# Mutating a nanobody against Wag31

The nanobody covers a largely helical surface of mycobacterial Wag31, where alanines and leucines lie among acidic side chains, along with the nearby N-terminal segment. All structures and binding effects described here come from computer prediction, not experiment.

Target sequence: MTLTASDVRTAVFSAPPLFRRGYNEDQVDEFLDRVVDRLEDRGYLNADDVREVRFGRPALGKRGYNKDDVEALLELIAATFDTLPRRRIPDQNM

Starting nanobody: EVQLVESGGGLVQPGGSLTLSCAASGFTSDNPIMAWYRQAPGKKRELVAFITRDDRTEYMDSVKGRFTISRDNAKNSVYLQMNSLRAEDTAVYYCAALENLGGGFSWGQGTLVTVSS

The predicted pose of the binder on its target:
Amino acid sequence: MTLTASDVRTAVFSAPPLFRRGYNEDQVDEFLDRVVDRLEDRGYLNADDVREVRFGRPALGKRGYNKDDVEALLELIAATFDTLPRRRIPDQNM
Amino acid sequence: EVQLVESGGGLVQPGGSLTLSCAASGFTSDNPIMAWYRQAPGKKRELVAFITRDDRTEYMDSVKGRFTISRDNAKNSVYLQMNSLRAEDTAVYYCAALENLGGGFSWGQGTLVTVSS
């Protein structure tokens, strides 16, 4: 068993370093929900989707999530997804 | 408090071998996921290898077959055996731990590996 859905659900990100911007918290959380779905055998994310994801700046007044921690977790997720069967977008006319 | 201390870095010739060690303490959960990352000058940090709570291992393609991650729970230590080293492996190597249940990432200070003739 590689990285699990529980590992992703419970991950905590530190605050960004002083005078540095983090990633938008809501965007990261929403993407990680899709990661959890895939790890629970739902959804259609593959490793390339994880490697290509981009996050915006935090909302005004928010510090965001530490970029180094988020990126480190995304690398673990992508490596884990490399071990899983690739998923395709479902046919709507099956 | 979690502490991770890397050691074993140094200067090595291409084709040589080196073993990195990471001594760990202060975890609040059992068997965190342990990983090695590296950062070459002017590049972003990248994953090298990780070992899961049940001792399964994964490697990035660039190091598969050359590097081995292992864990010694009796010594609270994680190792990275690096064989067939290349100039591209030159980097600061960081030990990292991901604890479950809200623990997050912990990072060591890094150990420099230089692969040069």

Numbering is sequential along each chain and follows no antibody scheme. At the start, the binder's framework meets the target helix around Ala72 and Leu76, CDR2 reaches target Thr2 and Asp7, and CDR3 runs past target Thr10.

## Design 1: tyrosine in place of Asp54, tryptophan in place of Gly104

In this double variant, predicted recognition of the target is far poorer than in the starting design. Binder Asp54 has no stable contact, and tyrosine only grazes target Met1. Tryptophan rests against target Val12, which glycine hardly reaches, while binder Met60 leaves target Ala79. This design alone cannot assign the loss to either mutation.

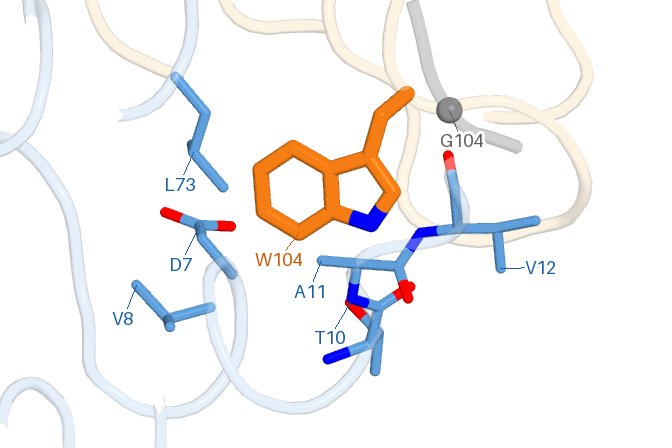
Tryptophan (orange) in place of Gly104 (gray), with target residues including Thr10, Val12 and Leu73 in blue. These views use one predicted model apiece and draw its polar contacts as dashes; the discussion ignores those that don't recur across predictions.

## Design 2: tyrosine in place of Leu98, leucine in place of Asn100

In this model, the pair appears to leave the binder no better or worse at binding. Both original residues only skim the target. Tyrosine hydrogen-bonds to the backbone of target Asp7 and touches target Leu73, and both new side chains pack against Asp7. Binder Arg56 gains a bond to the backbone of target Met1, while binder Met60 loses target Ala79. Added contacts need not bring a gain, and the starting design stays.

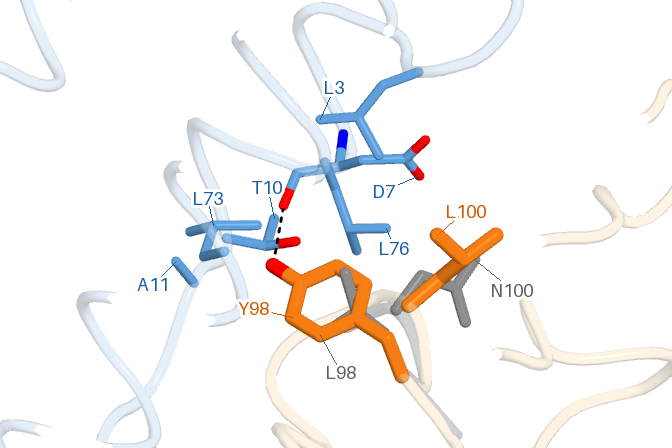
Tyrosine in place of Leu98 and leucine in place of Asn100, near target Asp7, Thr10 and Leu73.

## Design 3: arginine in place of Gly104, isoleucine in place of Phe105

Under these mutations, the interface is predicted to weaken. Binder Phe105 spans target Asp69, Ala72, Leu73 and Leu76, whereas isoleucine reaches only Ala72 and Leu73. Arginine settles against target Val12, and several contacts shift elsewhere. Reduced coverage of the helix plausibly contributes.

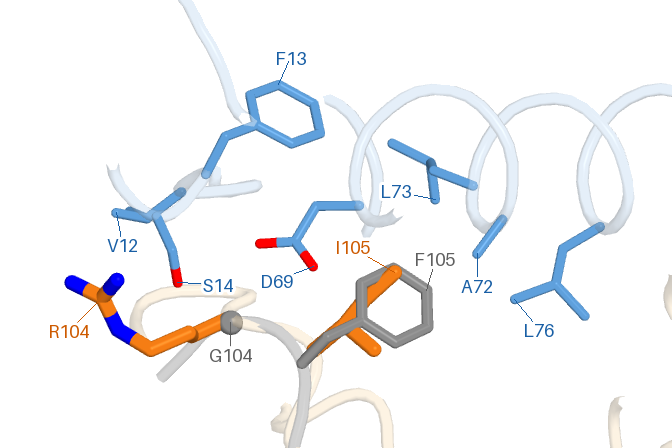
Arginine in place of Gly104 and isoleucine in place of Phe105, near target Val12, Ala72 and Leu73.

## Design 4: tryptophan in place of Gly104

In this single variant, computed recognition is far poorer than in the best design so far. Tryptophan again lies against target Val12, so it is harmful even without the tyrosine of design 1. Binder Met60 loses target Ala79, but it does so harmlessly in design 2. More likely, the loop needs glycine's small size or backbone freedom.

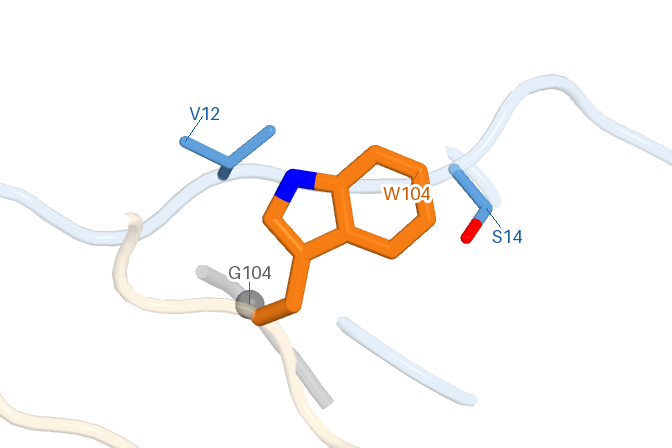
Tryptophan in place of Gly104, beside target Val12 and Ser14.

## Design 5: arginine in place of Asn100, threonine in place of Gly104

As modelled, these mutations leave the binder worse at binding the target. Arginine, like asparagine, only brushes the surface near target Thr10. Threonine adds packing against target Val12 and Phe13. Although the mutations are not separated, the result again fits a preference for glycine at binder position 104.

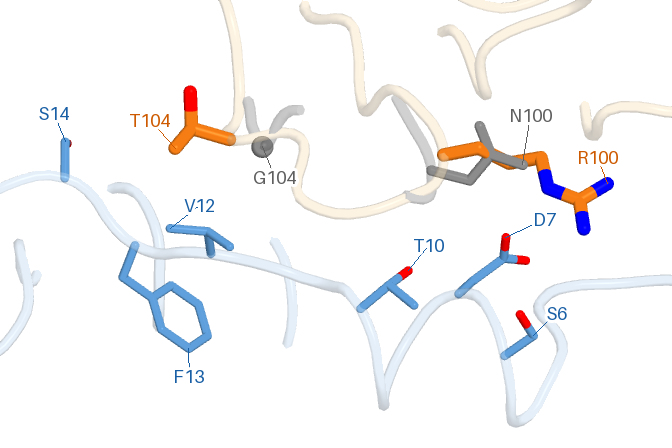
Arginine in place of Asn100 and threonine in place of Gly104, near target Thr10, Val12 and Phe13.

## Design 6: isoleucine in place of Leu101, leucine in place of Gly102

With this pair, the interface is expected to become weaker. Both original residues hydrogen-bond through their backbones to target Thr10. Afterwards those bonds are gone: isoleucine has no lasting partner, and leucine merely grazes target Val12. Side chains can thus affect backbone contacts, presumably by reshaping the loop.

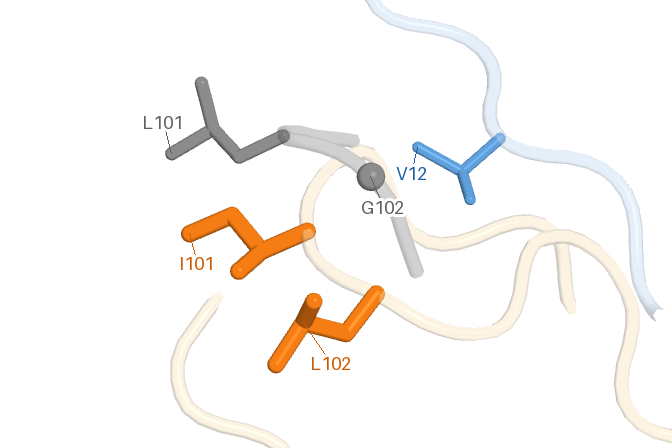
Isoleucine in place of Leu101 and leucine in place of Gly102 near target Val12, with the old binder overlaid on the new pose.

## Design 7: proline in place of Arg53, isoleucine in place of Glu58

In this variant, predicted recognition improves over the starting design. Proline gives up arginine's salt bridge to target Asp7, and binder Phe50 loses target Ala79. Isoleucine keeps glutamate's contact with target Thr2 and adds target Ala79 and Thr83, whose methyl groups plausibly suit a nonpolar neighbour. Neither mutation can take the credit alone, and both carry forward in the best design so far.

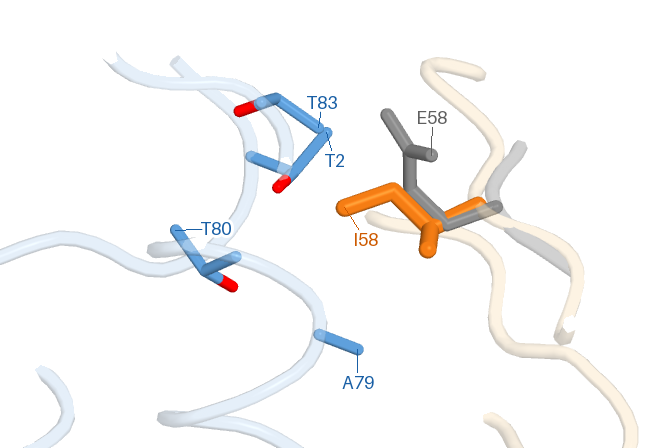
Isoleucine in place of Glu58, among target Thr2, Ala79, Thr80 and Thr83.

## Design 8: glutamate in place of Asp54

In this model, glutamate appears to leave binding about the same. Neither acid makes a persistent contact with the target, so the extra length probably matters little. The mutation is not kept.

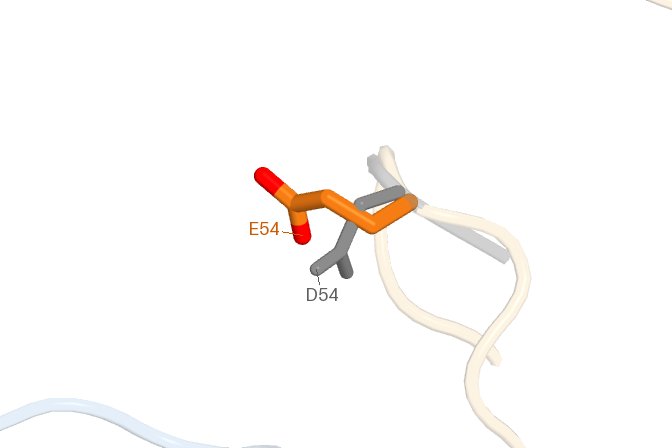
Glutamate in place of Asp54, with no target residue near enough to show.

## Design 9: valines in place of Gly102 and Gly103

Under these mutations, the predicted interface becomes far weaker. Binder Gly102 and Gly103 form backbone-to-backbone hydrogen bonds with target Thr10 and Val12, respectively. The valines lose both and only skim Val12. Their branched side chains probably disfavor the shape this pairing requires.

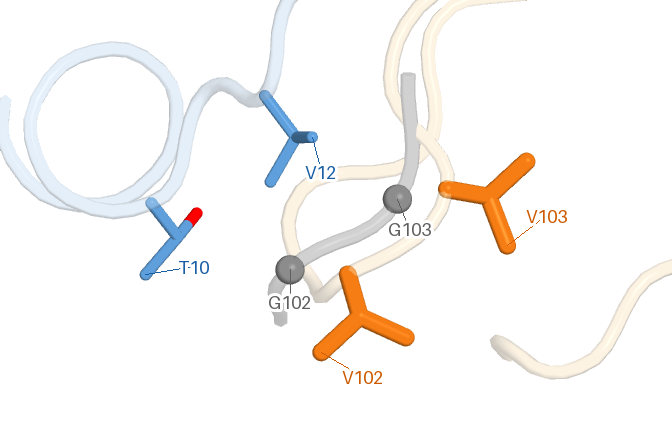
Valines in place of Gly102 and Gly103, beside target Thr10 and Val12.

## Design 10: leucine in place of Arg56

In the leucine variant, computed recognition roughly equals that of the best design so far. Either side chain lies against target Thr2, suggesting that the charge is dispensable. Nearby packing rearranges, with binder Ile33 moving from target Asp7 to Leu3. Arginine stays.

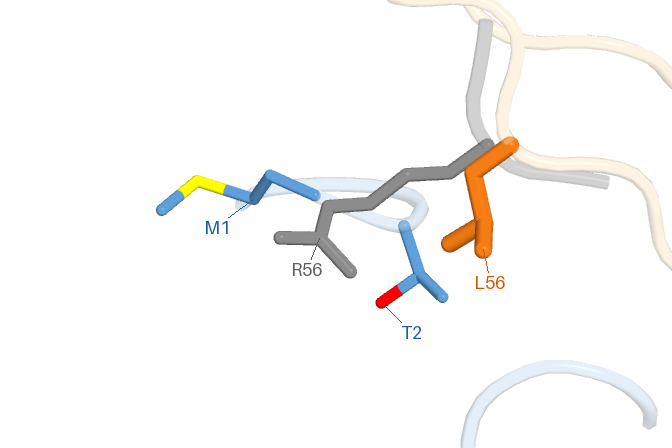
Leucine in place of Arg56, beside target Met1 and Thr2.

## Design 11: arginine in place of Ala35

As modelled, arginine leaves the binder far worse at binding. Alanine sits just within reach of target Leu76. The variant cannot be placed reliably on the target, so its contacts offer no explanation. A long, charged side chain may simply not fit beside this nonpolar patch.

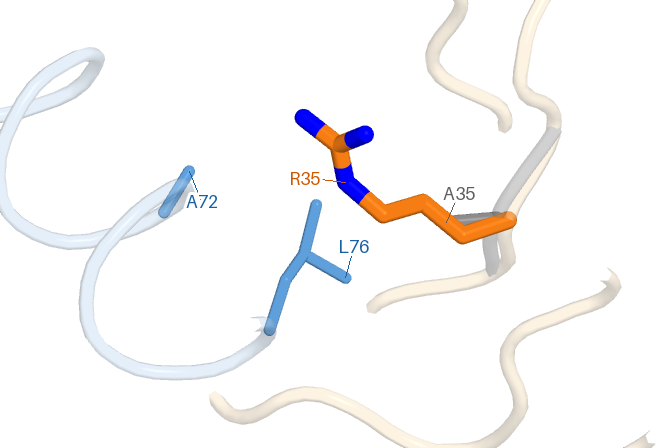
Arginine in place of Ala35, overlaid on the earlier design's pose near target Ala72 and Leu76.

## Design 12: isoleucine in place of Phe105

With this mutation alone, the interface is expected to weaken. Isoleucine retains target Asp69 but loses the ring's contacts with target Ala72, Leu73 and Leu76. Being hydrophobic seems insufficient here without phenylalanine's reach and breadth.

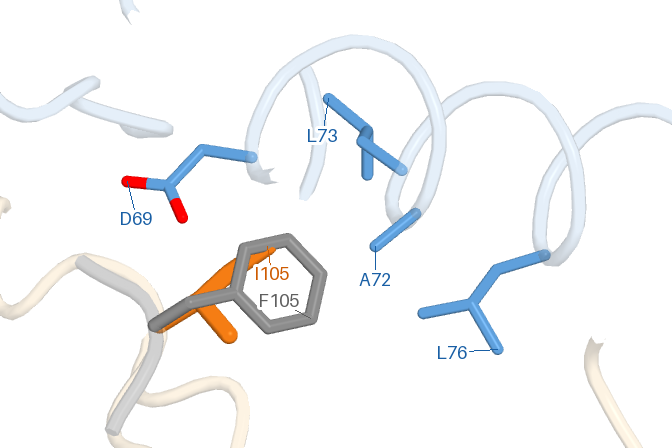
Isoleucine in place of Phe105, with target Asp69, Ala72, Leu73 and Leu76.

## Design 13: asparagine in place of Thr52

In the asparagine variant, predicted recognition improves over the best design so far. Threonine simply rests against target Thr2. Asparagine keeps that contact and hydrogen-bonds to the backbone of target Met1 and Thr2. Its amide can both donate and accept, which probably suits this exposed backbone. The mutation carries forward.

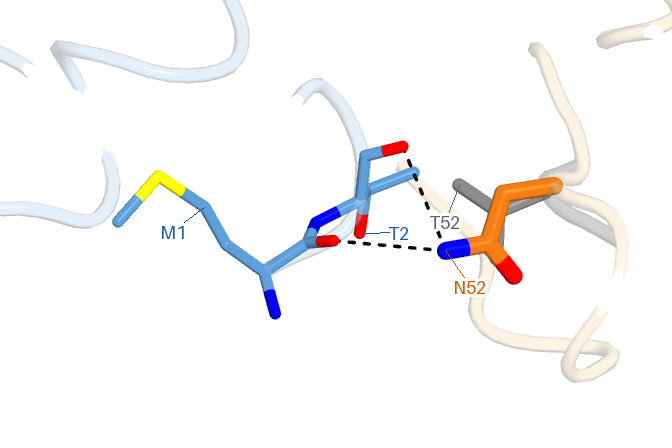
Asparagine in place of Thr52, beside target Met1 and Thr2.

## Design 14: threonine in place of Gly102, isoleucine in place of Phe105

In this model, the pair appears to make binding far worse. Threonine loses glycine's backbone bond to target Thr10, isoleucine holds only target Asp69, and binder Tyr37 slips off target Glu75. The drop exceeds that for isoleucine alone in design 12, suggesting that the losses compound.

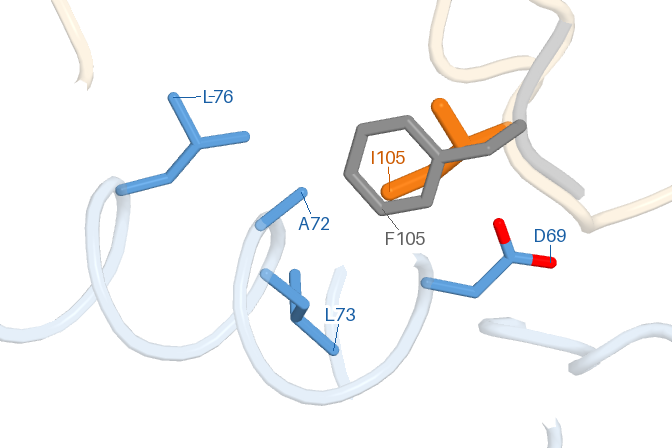
Isoleucine in place of Phe105, near target Asp69, Ala72, Leu73 and Leu76.

## Design 15: glutamate in place of Asn52

Under this mutation, the computed interface becomes far weaker. Glutamate keeps the bond to target Thr2 but loses that to target Met1, and binder Ile33, Phe50 and Ile58 all give up some packing. Longer, charged and unable to donate a hydrogen bond, its side chain may unsettle the target's N-terminus.

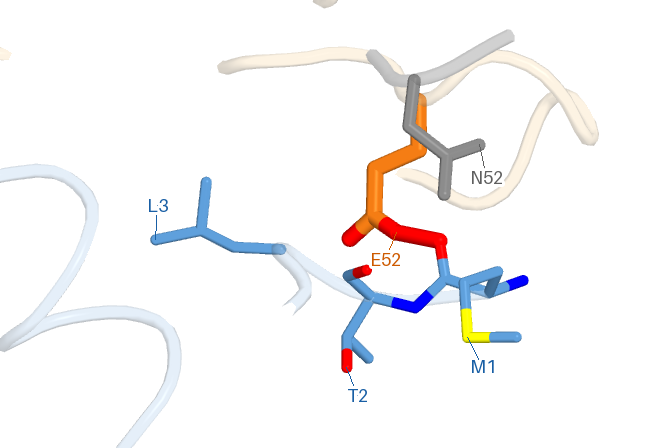
Glutamate in place of Asn52, near target Met1, Thr2 and Leu3.

## Design 16: glycine in place of Phe50

In the glycine variant, predicted recognition is far poorer than in the best design so far. The ring bridges target Thr2 and Leu76, and glycine holds neither. Binder Ile33, Tyr37 and Arg45 also lose contacts, suggesting that the ring helps seat the wider interface.

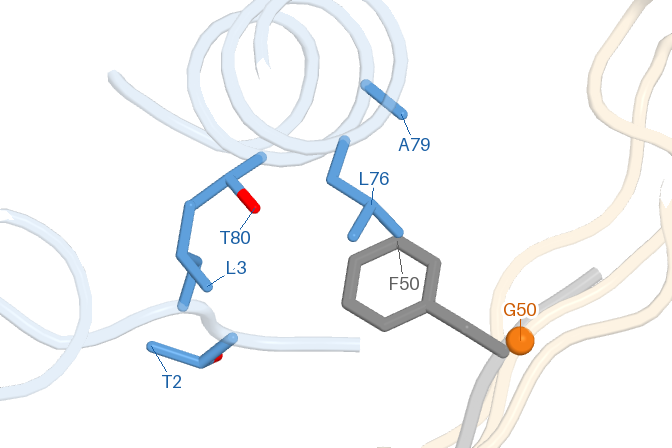
Glycine in place of Phe50, with target Thr2, Leu3, Leu76 and Ala79.

## The resulting design

The overall best is design 13, with proline in place of Arg53, isoleucine in place of Glu58 and asparagine in place of Thr52. It is predicted to bind far better than the start, and its interface is modelled with confidence.

Final sequence: EVQLVESGGGLVQPGGSLTLSCAASGFTSDNPIMAWYRQAPGKKRELVAFINPDDRTIYMDSVKGRFTISRDNAKNSVYLQMNSLRAEDTAVYYCAALENLGGGFSWGQGTLVTVSS

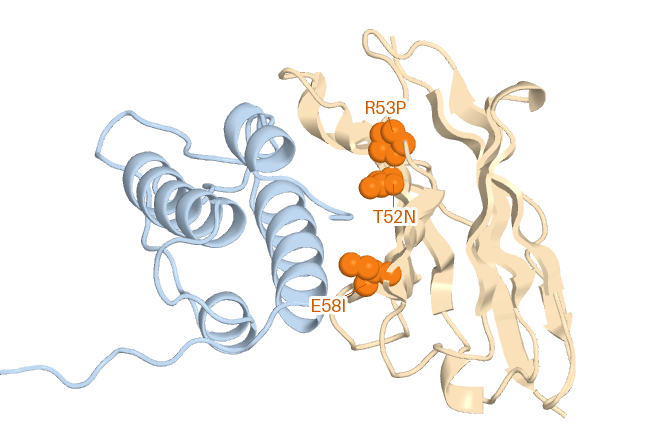
The final complex, with the target pale blue, the binder pale orange and the mutated side chains as orange spheres.

## What Wag31 wants from a binder

The predictions favor broad aromatic side chains at binder positions 50 and 105, against the nonpolar helix face around target Leu76. Binder Tyr37, Arg45, Leu47 and Trp107 add packing and hydrogen bonds along that helix, though none is varied here.

Near the target's N-terminus, they favor a neutral amide at binder position 52, and nonpolar Ile58 together with Pro53. In CDR3, they favor glycines at 102 to 104, probably so that the backbone can pair with target Thr10 and Val12.

The changes tried at binder positions 54 and 56 alone, and at 98 and 100 together, bring no predicted gain. The predictions argue against adding side chains to the glycine stretch, shrinking Phe50 or Phe105, and placing arginine at 35 or glutamate at 52.